Substitutions at the interface between a nanobody and lipoprotein Spr

The target, lipoprotein Spr from Bacteroidales, had the sequence: MFGLVYRIYRKAYRTQVSRSSEQLKAQSRKVSKSNLQEGDLVFFSNHRSSKRVGHVGIYLKDRKFIHASTGRGVIISSLDEPYYRKHWICGGRVR

The starting binder, a nanobody of 122 residues, had the sequence: QVQLVESGGGLVQAGGSLRLSCAASGSISSILLMGWYRQAPGKQRELVAVISSSGLTIYADSVEGRSTISSDNAKNTVYLQLSSLKPEDTAVYYCNAQDAGPSSSLPAEQYWGQGTQVTVSS

Here is the predicted structure of the unmutated complex.
Amino acid sequence: MFGLVYRIYRKAYRTQVSRSSEQLKAQSRKVSKSNLQEGDLVFFSNHRSSKRVGHVGIYLKDRKFIHASTGRGVIISSLDEPYYRKHWICGGRVR
Amino acid sequence: QVQLVESGGGLVQAGGSLRLSCAASGSISSILLMGWYRQAPGKQRELVAVISSSGLTIYADSVEGRSTISSDNAKNTVYLQLSSLKPEDTAVYYCNAQDAGPSSSLPAEQYWGQGTQVTVSS
């Protein structure tokens, strides 16, 4: 899951980022939902009451982000889906 | 509804090459991601390669270095060039497309082709 984000940043964005989700979040500058741009990180928890990062994706556009799903795929989900709305932590931008 | 038409599969000898094509048509809002998965007999479907509308490419390790995915966004078409083919590349190759759809509140809509057989003989 975090391997996808690391791979995309290294290869497509030519930017070295941490493979650790918490370090990746710490490396990034916080971005609100309304200010998200293509390439920004989106961070989610595994549990509603937790602020610990459990999942990370890359924002594309139109409130949608790309990420690796449990199982076998690269998929595109919406920030407005109940699960991702409930588990939202923050956006992040890596310079 | 989006329809995907795959072409380019077939029988090829080991070491050979094939080019797969997949064209999307129908009620397209905005194709965000297109690409290929494959499934060999008795195995789970696995990623081969995908490309986003902005040109971001993602390859499975098993085909990196021996495959090139590209797109013609004006035609909603994706191409996969496979080279140095091996018997273990034998599988049904499925085109996948993820269209934004009409609502920003829903996930991208996934569509699958019916698959094209690639068979690599020794």

The site combined a target helix bearing Leu4, Arg7, Ile8 and Lys11 with strands bearing Lys64, Ile66, Val74 and Ile76, flanked by acidic loops at Glu38, Asp80 and Glu81. The nanobody's CDR1 and CDR3 loops met the strands, while CDR2 and framework residues Asp61 and Glu64 faced the helix. Numbering is sequential along each chain and follows no antibody scheme. All structures and binding outcomes here were predicted by computation, not measured. Each step was compared with the parent sequence, the best design up to that point.

When Leu33Phe + Leu56Met + Pro107Ala was introduced, predicted binding was much looser. In CDR1, Leu33 had rested against target Ile66 and Val74, whereas the phenylalanine lay against Leu60, Lys64 and Ile76, and binder Leu32 lost its contact with Lys64. The ring may have been too bulky for the original position. Met56 also left target Ile8 for Glu38, and Ala107 lost target Glu81, so the cause could not be isolated.

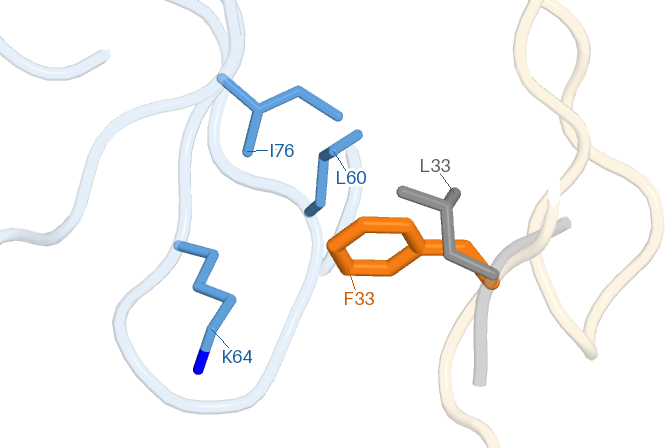
Leu33Phe near target Leu60, Lys64 and Ile76, with the old binder laid onto the new pose (old side chain gray, new orange, target residues blue). Only one of the repeated predictions is pictured each time, with dashes for its possible hydrogen bonds; the text counts only contacts that most of the models share.

For Leu32Tyr + Ser54Asn, predicted binding was lower. Tyr32 kept the leucine's contacts with target Lys64 and Ile76, reached Lys61 and hydrogen-bonded to Asp62. In CDR2, Asn54 preserved the hydrogen bond to target Glu38 and fitted against that residue. Binder Pro107 lost target Glu81, but the local gains left the decline largely unexplained.

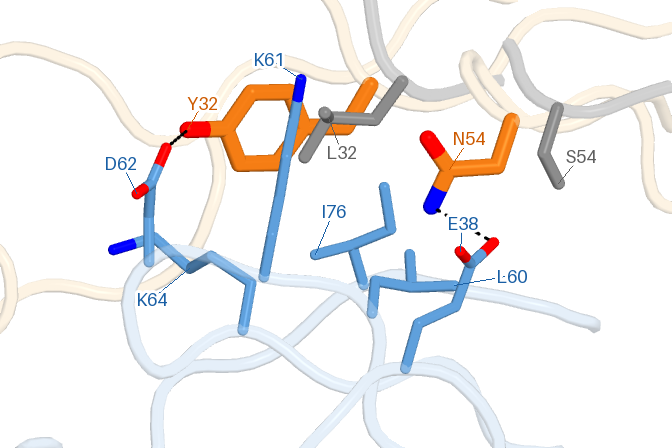
Leu32Tyr + Ser54Asn with target Glu38, Lys61, Asp62, Lys64 and Ile76.

Ile58Leu + Gln98Glu was evaluated next, and the prediction was unfavorable. Leu58 retained the contacts with target Leu4, Ile8 and Val74. In CDR3, however, Glu98 merely touched target Ile76, where glutamine had hydrogen-bonded to the backbone of Val74 and Ile76. A carboxylate cannot donate hydrogen bonds as an amide does, which made this substitution the likelier cause.

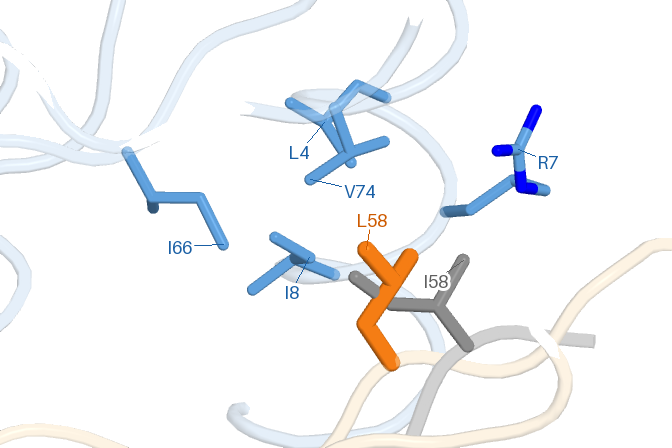
Ile58Leu with target Leu4, Ile8 and Val74.

With Ser103Val + Ser104Tyr introduced into CDR3, modelled binding was looser. Val103 lost the backbone hydrogen bond to target Lys64, while Tyr104 kept the one to Ser78 but found no new partner for its ring. The larger side chains may have disturbed the loop without offering anything in return.

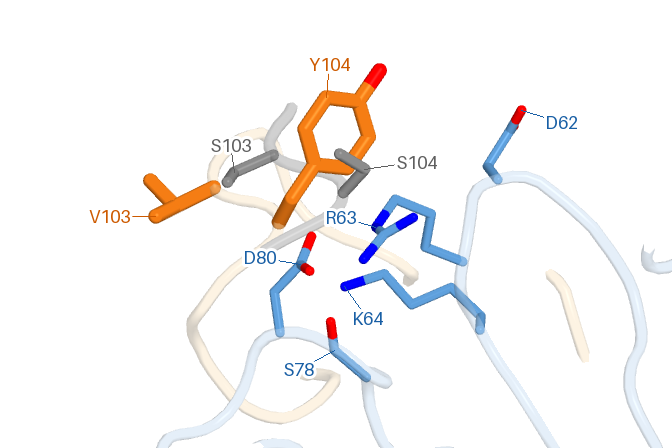
Ser103Val + Ser104Tyr near target Lys64, Ser78 and Asp80.

For Leu33Tyr + Ser54Gly, computed binding was far lower. Like the phenylalanine, Tyr33 abandoned target Ile66 and Val74 for Leu60, Lys64 and Ile76. The nanobody shifted, and its Leu32 lost the latter two residues. Gly54 also gave up the hydrogen bond to target Glu38, but the repeated displacement suggested that position 33 accommodated aromatic rings poorly.

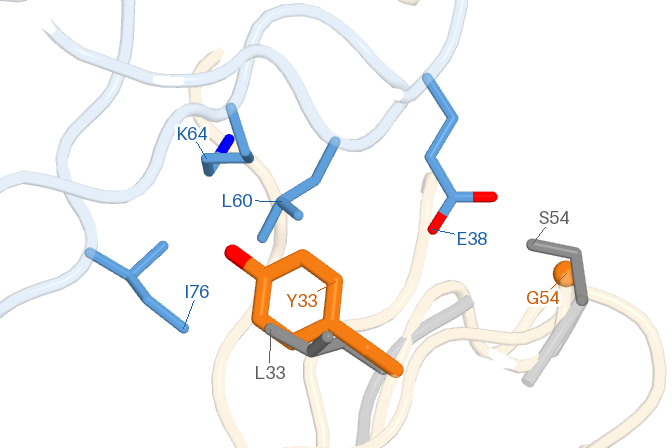
Leu33Tyr + Ser54Gly with target Glu38, Leu60, Lys64 and Ile76, the old binder laid onto the new pose.

Tyr59Asp + Ser103Thr was assessed, and the predicted effect was neutral. Tyr59 in CDR2 had only grazed target Arg7, with which the aspartate formed a salt bridge. Binder Glu64 exchanged target Lys11 for Arg10, and Thr103 kept the backbone bond to target Lys64. Further acid may have added little beside a helix already paired with acidic residues.

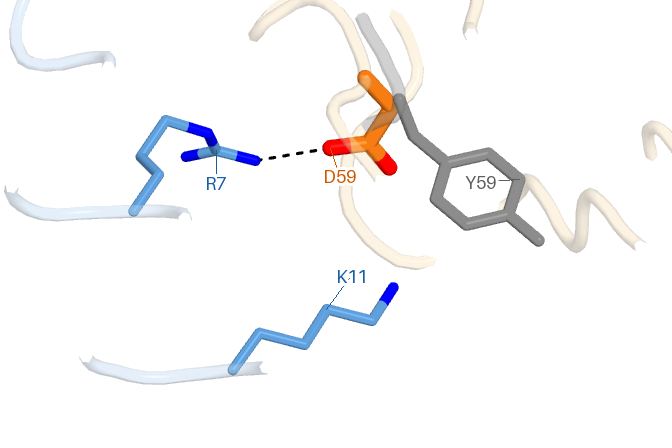
Tyr59Asp beside target Arg7 and Lys11.

On introducing Ser54Leu + Ala100Val, predicted binding held steady. Leu54 traded the hydrogen bond to target Glu38 for packing against Glu38 and Leu60. Val100 kept its backbone bond to target Lys64 and added side-chain contact there and with Asp62. The new packing may have roughly offset the lost polar interaction.

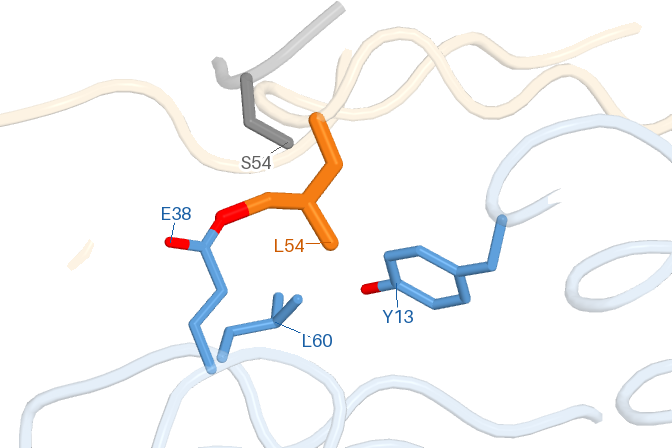
Ser54Leu with target Tyr13, Glu38 and Leu60.

For Leu56Tyr + Ser104Thr, modelled binding was essentially unchanged. Tyr56 left target Ile8 for Phe2, exchanging one hydrophobic partner for another. Thr104 retained the backbone bond to target Ser78 and reached Asp62 and Arg63, while binder Glu64 lost its salt bridge to target Lys11. The parent sequence was retained.

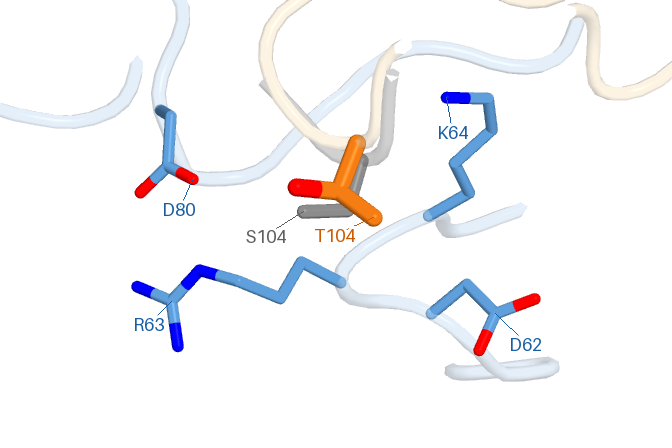
Ser104Thr near target Asp62, Arg63, Lys64 and Asp80.

Ser105Gly + Pro107His + Ala108Tyr was evaluated, and the computed effect was unfavorable. Gly105 lost the hydrogen bond to target Asp80, bonding instead to Ser78 through the backbone, and His107 lost Glu81. Tyr108 hydrogen-bonded to target Arg72 but no longer paired with the backbone of Ile76. Binder Ser104 and Leu106 also lost backbone bonds. Adding a glycine while removing a proline may have left CDR3 too flexible.

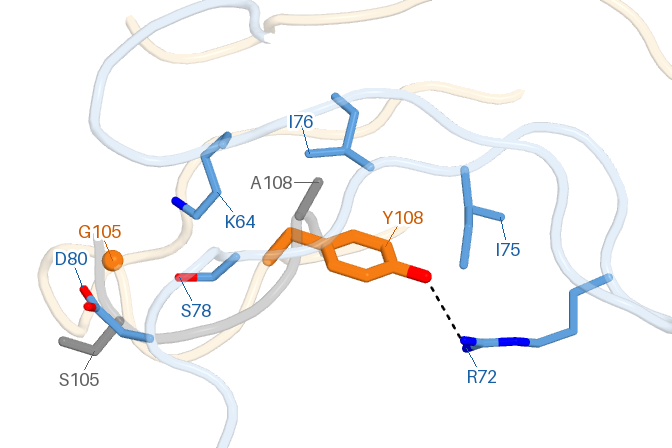
Ser105Gly + Ala108Tyr with target Arg72, Ile76, Ser78 and Asp80.

When Leu32Tyr + Pro107Glu was introduced, predicted binding was looser. The nanobody moved, and Tyr32 lay against target Leu60 and Lys61 and bonded to Asp62, leaving Lys64 and Ile76. Glu107 found no stable partner, perhaps because it brought negative charge to a position that had contacted target Glu81. Both designs carrying Tyr32 had now declined, although neither isolated it.

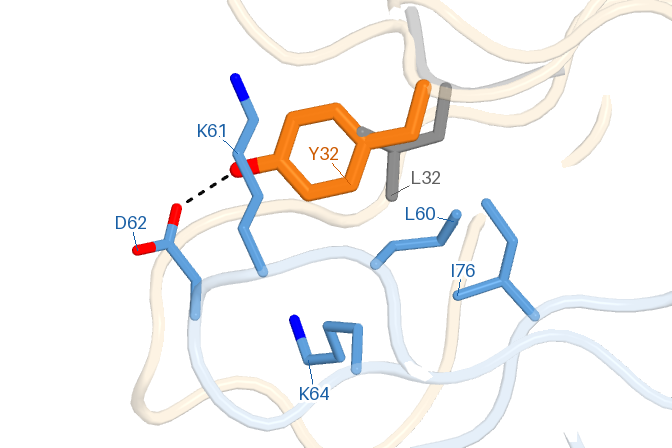
Leu32Tyr with target Leu60, Lys61, Asp62, Lys64 and Ile76.

For Ser54Asn + Ile58Val, predicted binding was higher. Asn54 again combined a hydrogen bond to target Glu38 with close contact. The shorter Val58 kept target Leu4 and Ile8 but released Val74, and binder Glu64 lost target Lys11. Since Asn54 had also appeared in a weaker design, the gain could have depended on valine or on the pairing. Both substitutions entered the parent sequence.

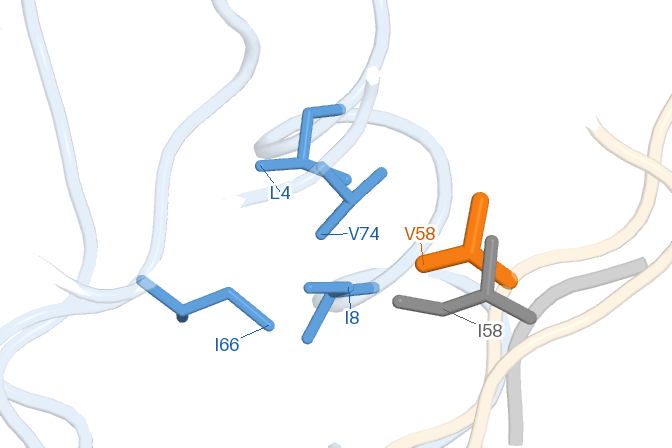
Ile58Val with target Leu4, Ile8, Ile66 and Val74.

Gln98Arg + Ser104Tyr + Ser105Lys was assessed, and the prediction was strongly unfavorable. No reliable binding arrangement emerged, so the new contacts could not be read. The replaced residues had hydrogen-bonded to target Val74, Ile76, Ser78 and Asp80, and enlarging them together may have prevented CDR3 from settling along that strand.

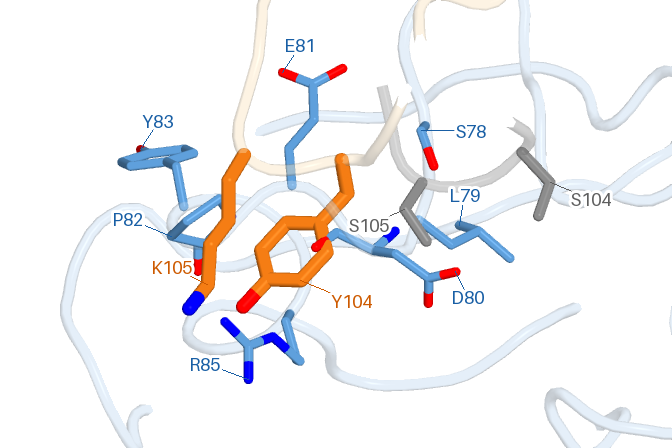
Ser104Tyr + Ser105Lys laid onto the earlier design's pose, near target Ser78, Asp80 and Glu81.

With Leu32Gln + Tyr59Trp introduced, modelled binding was looser. Gln32 kept target Ile76 but lost Lys64, and binder Ser103 and Ser105 lost hydrogen bonds to target Lys64 and Asp80. Trp59 reproduced the tyrosine's contacts in this parent, with target Arg7 and Lys11. Suspicion therefore fell on the polar amide, a poorer match for the hydrocarbon stem of a lysine.

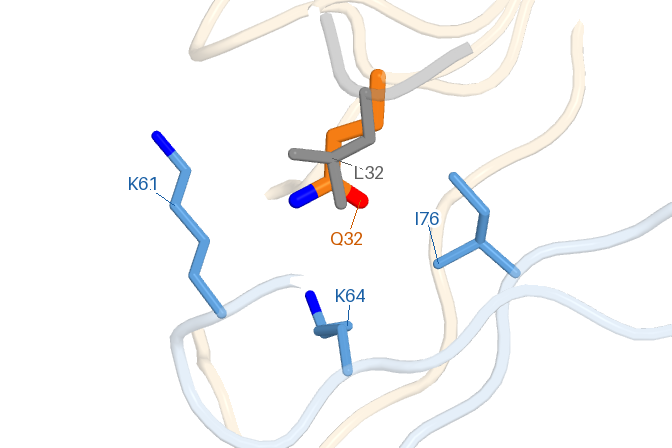
Leu32Gln near target Lys61, Lys64 and Ile76.

For Leu32Met + Ala108Leu + Gln110His, computed binding was higher. Met32 retained target Lys64 and Ile76 and extended to Leu60 and Lys61. In CDR3, Leu108 lay against target Lys64 and Ile76, and His110 settled against Ile75, which glutamine had only brushed. Backbone bonds from binder positions 103, 106 and 108 disappeared, and Ser104 took over target Asp80 from Ser105. Broader nonpolar coverage of the strands apparently outweighed the losses, and all three substitutions were carried forward.

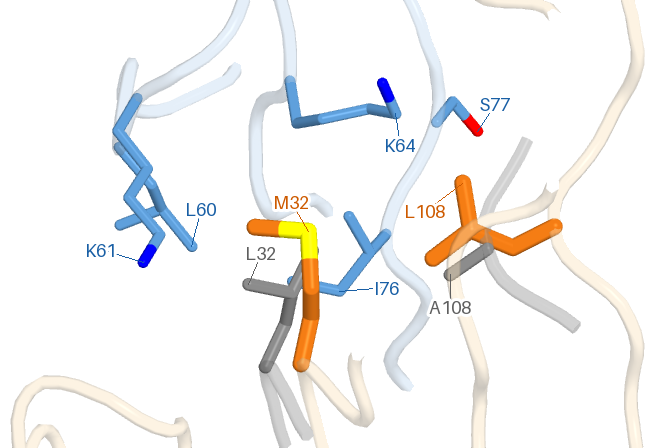
Leu32Met + Ala108Leu with target Leu60, Lys61, Lys64 and Ile76.

Leu56Ile + Gly101Ser was evaluated, and the predicted effect was neutral. Ile56 touched target Ile8 just as leucine had, and position 101 made no lasting contact with either side chain. The interface was little altered, and the parent sequence stood.

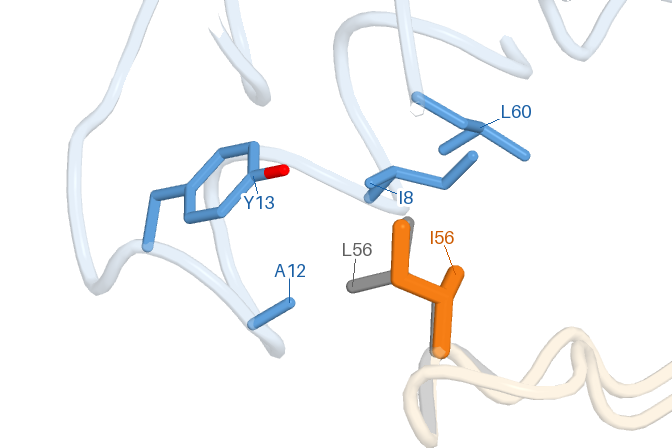
Leu56Ile near target Ile8, Ala12, Tyr13 and Leu60.

On introducing Leu33Val + Tyr59Asp, predicted binding was much looser. Leu33 had spanned target Val74, Ile75 and Ile76 in this parent, but valine reached only Ile76, and binder Asn54 lost its hydrogen bond to target Glu38. Asp59 gained a salt bridge to target Lys11 and a backbone bond to Arg7. Because it had been tolerated earlier, shortening position 33 was the more probable cause.

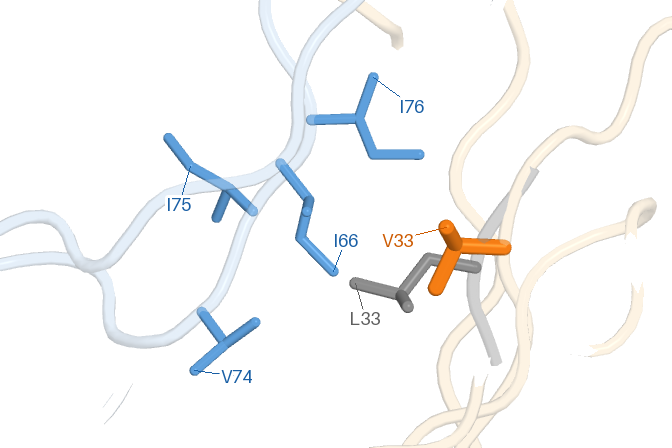
Leu33Val with target Ile66, Val74, Ile75 and Ile76.

For Met32Ala + Leu108Ala, modelled binding was far lower. Ala32 lost target Leu60, Lys61 and Lys64, Ala108 also lost Lys64, and both retained only glancing contact with Ile76. This supported the value of nonpolar bulk over that patch, without separating the contributions of the two positions.

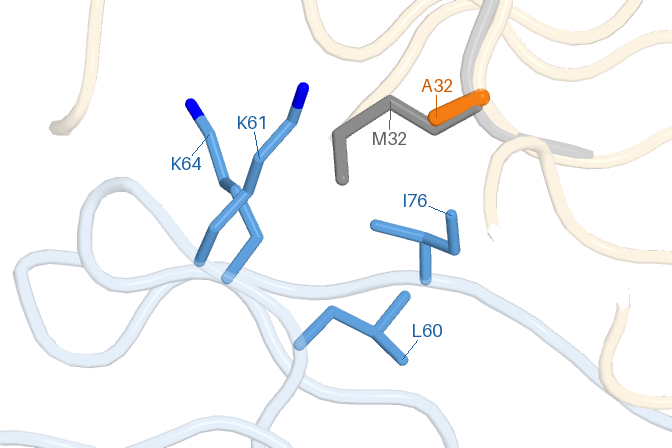
Met32Ala near target Leu60, Lys61, Lys64 and Ile76.

Leu56Phe + Leu106Ser was assessed, and the prediction was favorable. Where leucine had touched only target Ile8, Phe56 also reached Ala12, Tyr13, Ile58 and Leu60, a largely hydrophobic surface between helix and strands. Position 106 remained marginal to target Glu81, while binder Glu64 gained salt bridges to target Arg10 and Lys11. The ring was the likelier source of improvement, and tyrosine's earlier turn toward target Phe2 may have reflected the cost of burying a hydroxyl. Both substitutions were kept.

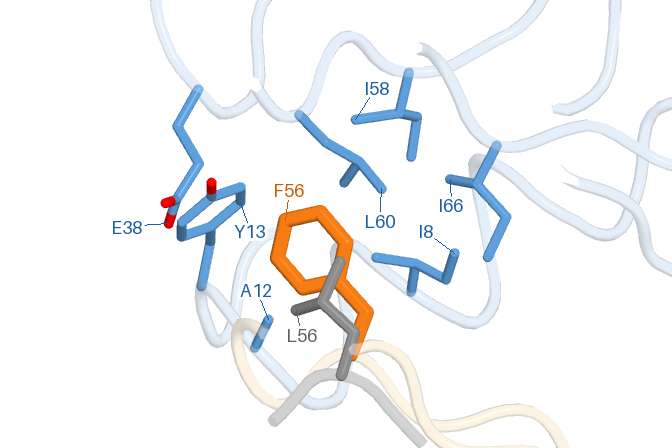
Leu56Phe with target Ile8, Ala12, Tyr13, Ile58 and Leu60.

The best design carried Leu32Met + Ser54Asn + Leu56Phe + Ile58Val + Leu106Ser + Ala108Leu + Gln110His. It was predicted to bind far better than the starting nanobody, with a confidently modelled interface, and its sequence was: QVQLVESGGGLVQAGGSLRLSCAASGSISSIMLMGWYRQAPGKQRELVAVISSNGFTVYADSVEGRSTISSDNAKNTVYLQLSSLKPEDTAVYYCNAQDAGPSSSSPLEHYWGQGTQVTVSS

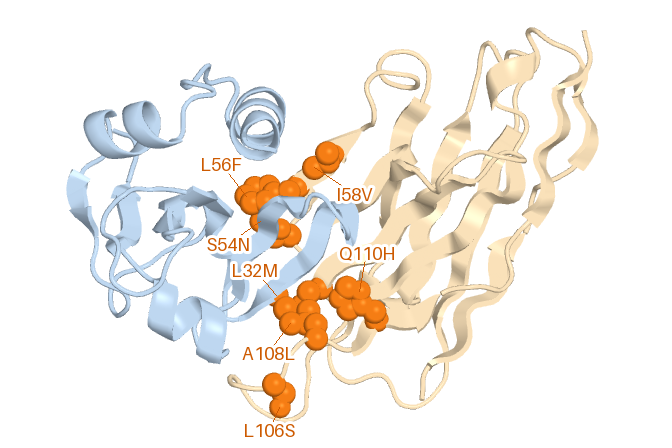
The final complex, with the target pale blue, the binder pale orange and side chains differing from the start shown as orange spheres.

Overall, the predictions favored nonpolar coverage of two target patches. Over the strands, this meant a long, flexible methionine at binder position 32 and leucine at 108, sharing target Lys64 and Ile76, with leucine at 33 against Val74 to Ile76 and histidine at 110 beside Ile75. Around target Ile8, it meant phenylalanine at binder position 56 and a compact valine at 58. The accompanying polar contacts came from binder Gln98 to the target backbone, Asn54 to target Glu38, Ser104 and Ser105 near target Ser78 and Asp80, and acidic Asp61 and Glu64 against the basic helix.

The predictions disfavored designs with aromatic or shorter residues at binder position 33, tyrosine, glutamine or alanine at 32, charge at 98, tyrosine at 104, or a replacement for Pro107. Because substitutions were always combined, these preferences remained inferences. Added contacts at the margins, including an extra salt bridge, did not reliably raise predicted binding, whereas the most promising changes extended hydrophobic contact while leaving Leu33 and Gln98 in place.